The target was bacterial polyhydroxyalkanoic acid synthase: MRTRREPSMQPPRLALRARLAHNASSSFRASAMSRIEIQHSHGKTPAQSRQALEEVAGKLSSRFGVRHRWDGDTLAFDGPGVDGRIAMQPGVLHVTAELGFLMSAMKGPIESEIRRVLSERFA

The starting binder was a nanobody, numbered sequentially along its chain: QLQLVESGGGLVQAGGSMRLSCAASGSIINAVMGWHRQAPGKQRELVAAIINDFIHYDDSVKGRFTISRDNTKNTVYLQMNSLKVEDTAVYYCARINPSPYGPPYWGQGTQVTVSS

All structures and binding effects here were predicted from computer models, and none was measured.

The first design was D53T+P98R. D53, in CDR2, had a backbone hydrogen bond to target R63, and P98, in CDR3, paired its backbone with target G81. Computed binding went up, making this design the incumbent. T53 bonded to both the main chain and side chain of target R63, whereas R98 simply kept the existing pairing. The richer bonding suggested threonine as the main contributor, though neither mutation was tested alone.

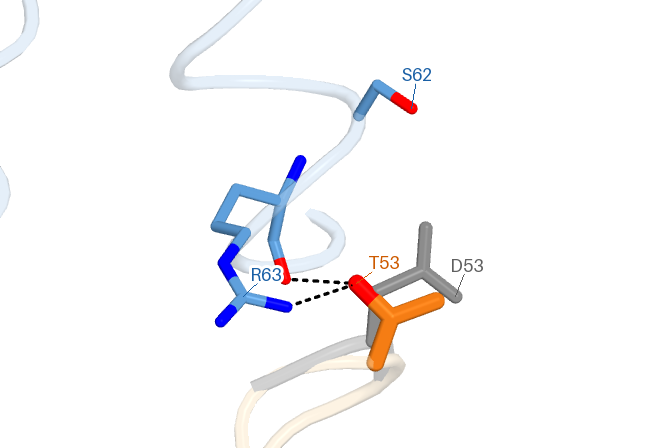
D53T beside target S62 and R63, with the old side chain gray, the new one orange and target residues blue. In every panel, a dashed line is a polar contact in that particular model; a bond that most other predictions lack is treated as absent in the text.

Next came F54Y+A94M+P100Y. F54 lay against target R63, F64, P109, I110 and E113, while A94 grazed target L102 and P100 rested on target G81. The calculation disfavored the combination. M94 and Y100 both found packing partners, but the pose moved, Y54 left target P109, I110 and E113, and binder T53 lost a hydrogen bond. The added hydroxyl may have suited that largely nonpolar patch poorly.

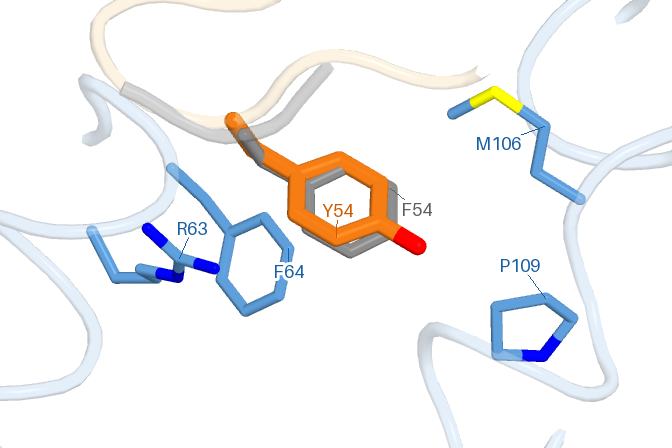
F54Y with target R63, F64, M106 and P109, the old binder superposed on the new pose.

V32L+H56Y changed a CDR1 valine that touched target M103 and a CDR2 histidine that lay on target M106 and P109. Computed binding rose, and both mutations were carried forward. Keeping those partners, L32 also reached target P80 and Y56 target A105, so the larger side chains plausibly covered more hydrophobic surface. The shifted pose also gave binder R98 a salt bridge to target D78.

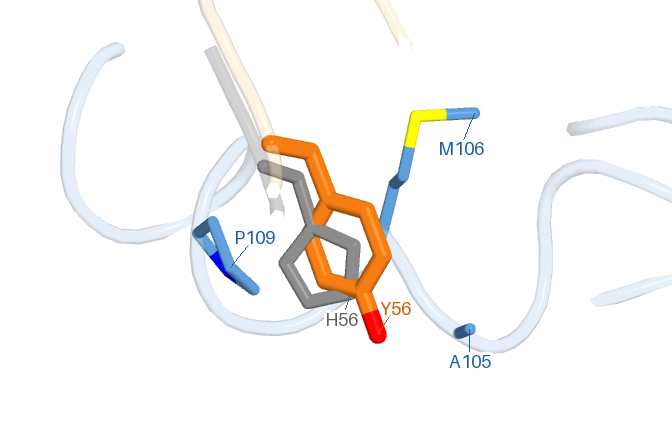
H56Y with target A105, M106 and P109, the old binder superposed on the new pose.

Y56N+R98S+P103V replaced that tyrosine, the arginine lying along target G65 and D78 to G81, and a proline with no consistent partner. Computed binding went down. N56 fell short of target A105, S98 only skimmed the target loop, and V103 found no steady contact either. Shortening two engaged side chains was the likely cost.

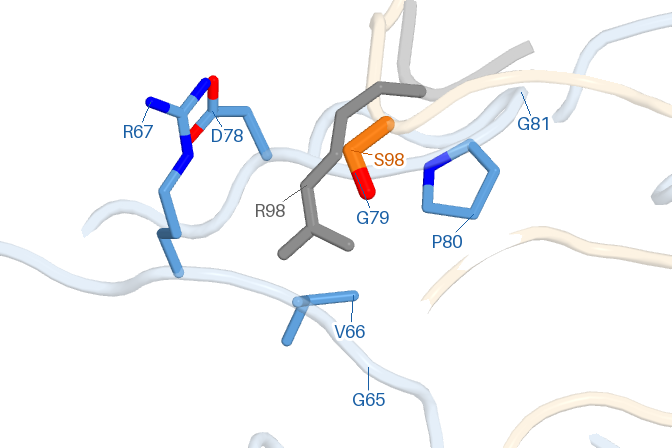
R98S near target G65 to R67 and D78 to G81.

T53D+R98P restored two starting residues, where T53 had bonded to target R63 and R98 to target G65, D78 and G81. The calculation strongly disfavored this reversion. Both replacements were left with only glancing contact, and binder L32 and I51 came off target P80. The loss agreed with the first design, but again did not separate the two positions.

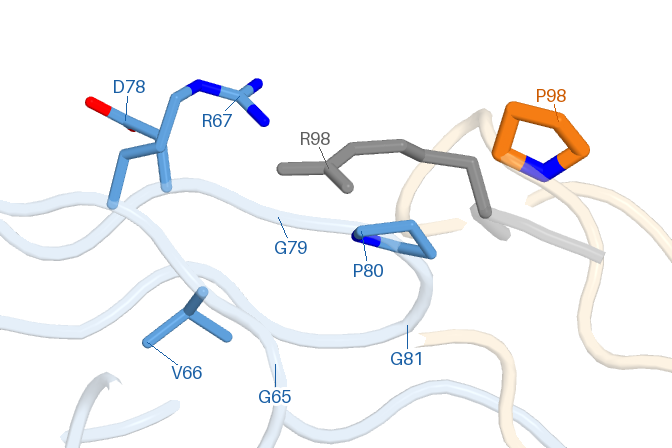
R98P with target G65 to R67 and D78 to G81.

In I51L+S99L, the old isoleucine sat against target F64 and P80, and the serine just brushed target G81. Computed binding fell sharply. L51 retained only target F64, and L99 gained no real packing as the binder shifted. Leucine branches farther from the backbone than isoleucine, so shape may have mattered at 51, although a poorly buried L99 could also have hurt.

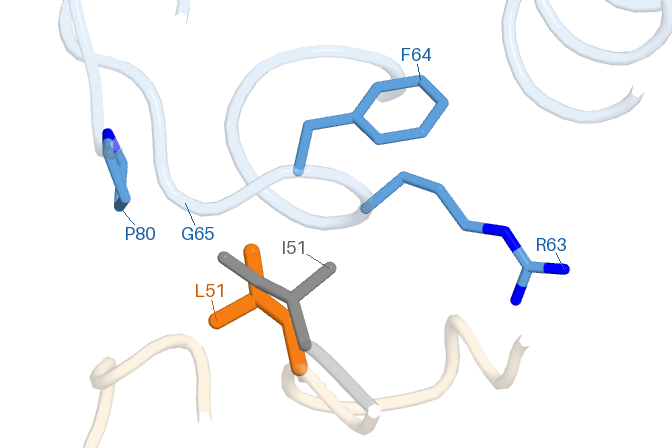
I51L among target R63, F64, G65 and P80.

N52D+P100D+Y101H followed. N52 bonded to the backbone of target S62, P100 covered target G81 to D83, and Y101 touched target M33. The design was disfavored by the calculation. D100 and H101 made new hydrogen bonds around target G79 to D83, but D52 lost its bond and binder R98 its salt bridge. Burying added carboxylates, one near an acidic stretch of the target, perhaps cost more than the new bonds returned.

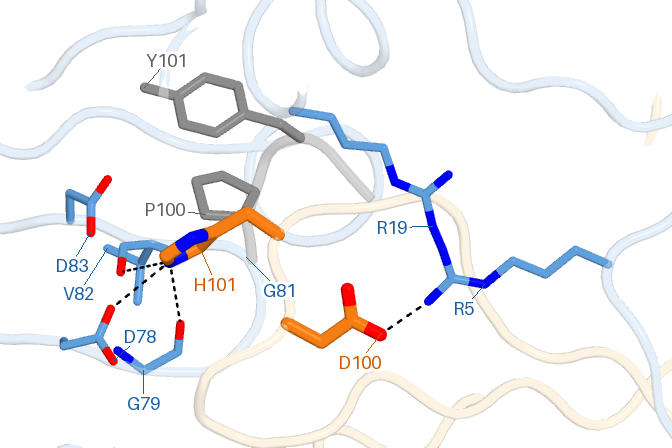
Y101H+P100D with target residues including G79, G81, V82 and D83, the old binder superposed on the new pose.

N97D+R98P altered two residues whose backbones paired with target G81, and removed the arginine's salt bridge to target D78. Computed binding was essentially unchanged, and the incumbent stayed. D97 hardly reached the target and P98 leaned on target P80, while binder L32 and H36 picked up target M106 and L102, respectively, perhaps in compensation. R98 thus looked replaceable, which pointed toward T53D in the earlier reversion.

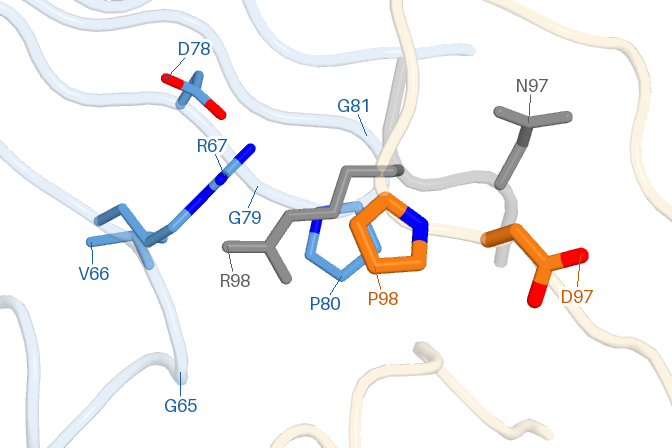
R98P+N97D beside target G65 to R67 and D78 to G81.

T53G+Y56K+Y101M changed the threonine bonded to target R63, the tyrosine on target A105, M106 and P109, and the tyrosine on target M33. Computed binding dropped steeply. No reliable pose emerged, so there were no new contacts to interpret, though losing a polar anchor and aromatic packing together was a plausible cause.

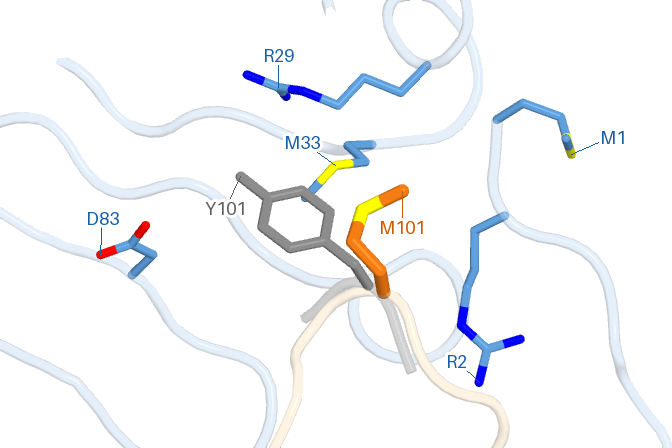
Y101M with target residues including R29, M33 and D83, the variant overlaid on the incumbent's pose.

In N30Y+I51D+Y56I, N30 had touched target G65, I51 target F64 and P80, and Y56 the target helix around M106. This too was heavily disfavored by the calculation, and the binder could not be placed with confidence. A charge at hydrophobic position 51 was a chemical suspect, but the other mutations could not be cleared.

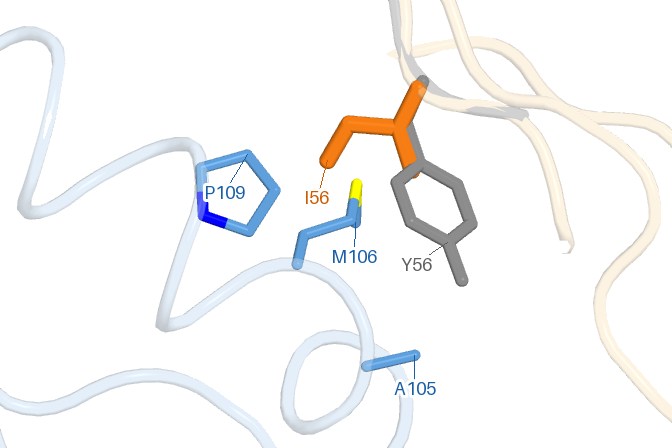
Y56I with target A105, M106 and P109, the variant overlaid on the incumbent's pose.

I51V+N52G+P103G trimmed the isoleucine on target F64 and P80, the asparagine bonded to target S62, and a proline without a lasting contact. Computed binding went up by a large margin, giving a new incumbent. V51 settled against target F64 and M103, G52 lay lightly along target S62 to G65, and G103 remained unengaged. Binder L32 and H36 both gained target L102. Less bulk probably let CDR2 seat more closely, since the backbones of binder T53 and F54 now paired with target R63.

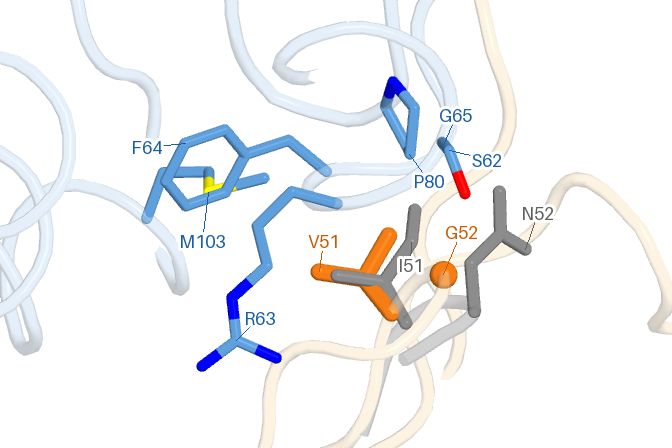
I51V+N52G with target S62 to G65, P80 and M103, the old binder superposed on the new pose.

A31V+V51Y+R98N involved an alanine grazing target P80, the valine on target F64 and M103, and the arginine now against target G65, R67 and G79. The calculation disfavored it severely and produced no trustworthy pose. Contacts could not explain the result, but a tyrosine ring may have been too large for the space valine occupied.

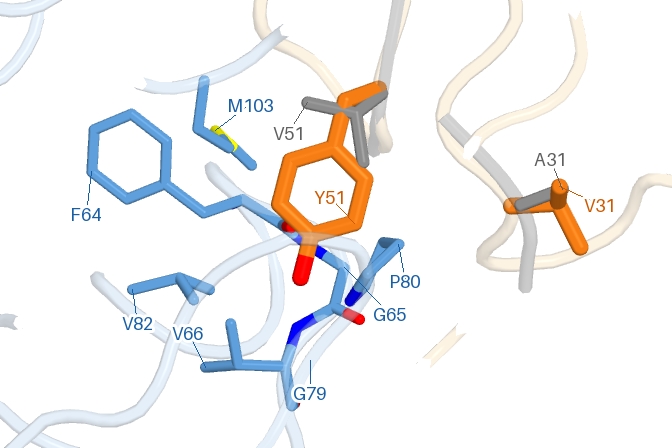
V51Y+A31V with target residues including F64, P80 and M103, the variant overlaid on the incumbent's pose.

T53D+F54Y changed the pair hydrogen-bonded to target R63, of which F54 also contacted target F64, M106, P109 and I110. Computed binding declined. The backbone pairing survived, but D53 traded a side-chain bond to target R63 for one to target S62, and Y54 lost target P109, as it had before. Binder V51 also left target M103, suggesting a poorer fit against the hydrophobic surface.

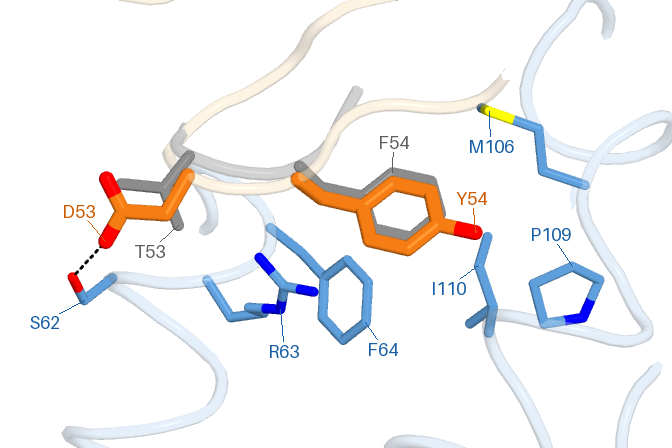
F54Y+T53D against target S62 to F64, M106, P109 and I110.

G52K+F54Y+R98K replaced the same phenylalanine, the glycine skirting target S62 to G65, and the arginine bonded to target G65. The result was a large fall in computed binding. K52 met target F64 and G65, and K98 paired with target G81, but Y54 lost target P109 and I110, and binder L32, A49 and V51 gave up methionine contacts. Added bulk in CDR2 may have levered the binder away.

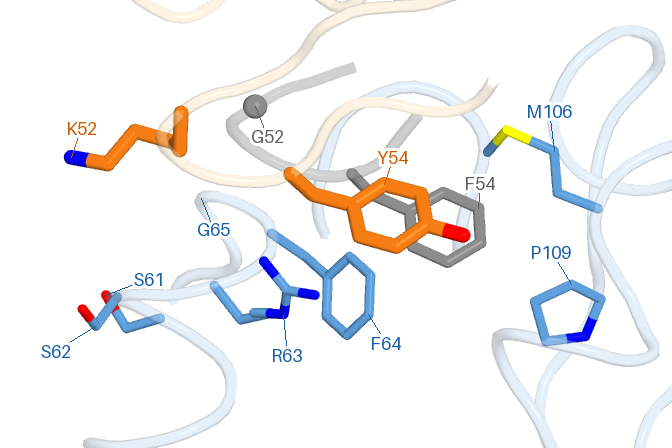
F54Y+G52K with target S61 to G65, M106 and P109.

G52L+I96V enlarged that lightly touching glycine and shortened a CDR3 isoleucine lying on target P80 and L102. The calculation favored the incumbent over it. L52 contacted target S62, R63 and G65, and V96 kept only target L102. Binder T53 lost its backbone pairing with target R63, consistent with a side chain at 52 obstructing close approach.

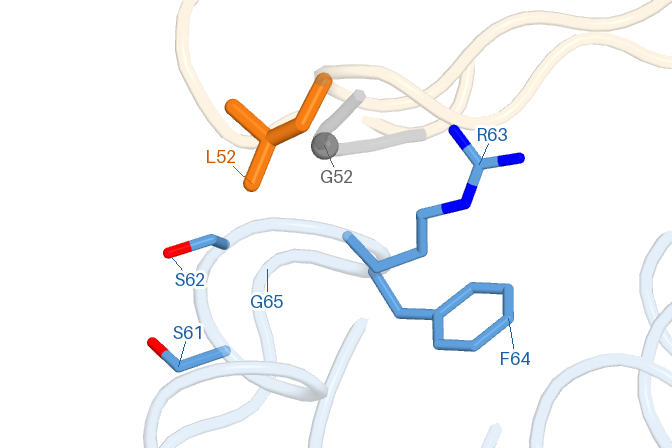
G52L alongside target S61 to G65.

I28V+I96G+N97G changed a CDR1 isoleucine with no stable contact, the isoleucine on target P80 and L102, and an asparagine that scarcely met target P80 and G81. Computed binding went up, and the mutations were kept. V28 remained unengaged and G96 only brushed target L102, but G97 paired its backbone with target G81, and binder L46 gained target A105 and M106. The flexible glycines may have let CDR3 follow the target loop, outweighing the lost packing.

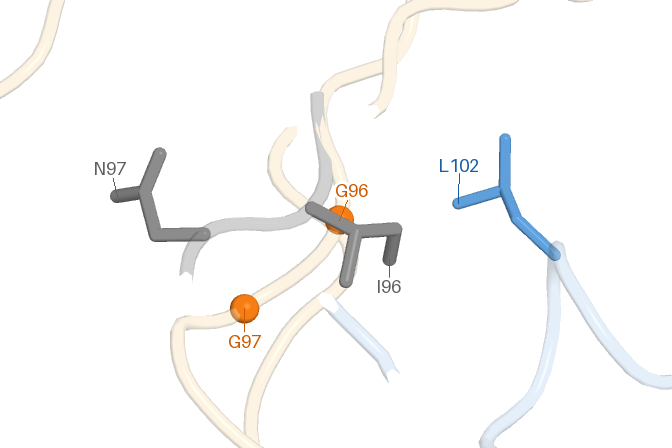
I96G+N97G near target L102, the old binder superposed on the new pose.

That design was the best overall, with computed binding far above the start. It carried I28V+V32L+I51V+N52G+D53T+H56Y+I96G+N97G+P98R+P103G: QLQLVESGGGLVQAGGSMRLSCAASGSVINALMGWHRQAPGKQRELVAAIVGTFIYYDDSVKGRFTISRDNTKNTVYLQMNSLKVEDTAVYYCARGGRSPYGGPYWGQGTQVTVSS

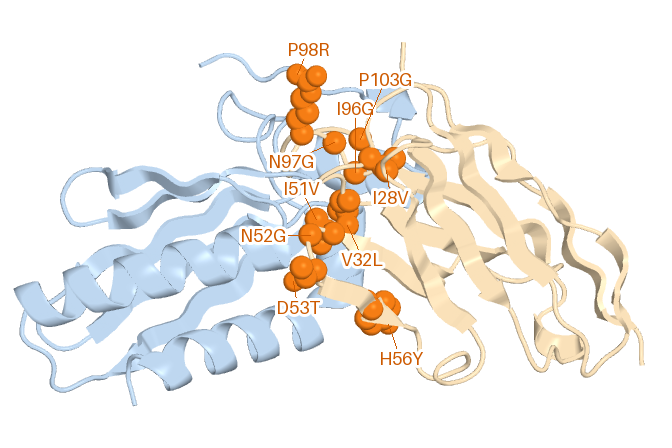
The final complex, with the target pale blue, the binder pale orange and side chains differing from the start as orange spheres.

Taken together, the predictions favored a binder that covered the target's hydrophobic helical surface and paired with its exposed backbone. Binder L32, H36, L46, A49, A94, P104 and W106 spread over target F101, L102, M103, A105 and M106. In CDR2, the preferred residues were a compact valine at 51 against target F64 and M103, glycine at 52, threonine at 53 for bonding to target R63, and phenylalanine at 54 and tyrosine at 56 around target P109. CDR3 fared best with glycines at 96 and 97, a backbone bond to target G81, and P100 resting on the adjoining target strands. The salt bridge from binder R98 appeared dispensable.

The calculation disfavored designs with leucine, tyrosine or aspartate at binder position 51, bulk or charge at 52, aspartate or glycine at 53, tyrosine at 54, or a nonaromatic residue at 56. Because mutations always came in groups, each preference remained an inference, best supported where it recurred, as with keeping 51 and 52 small and retaining phenylalanine at 54.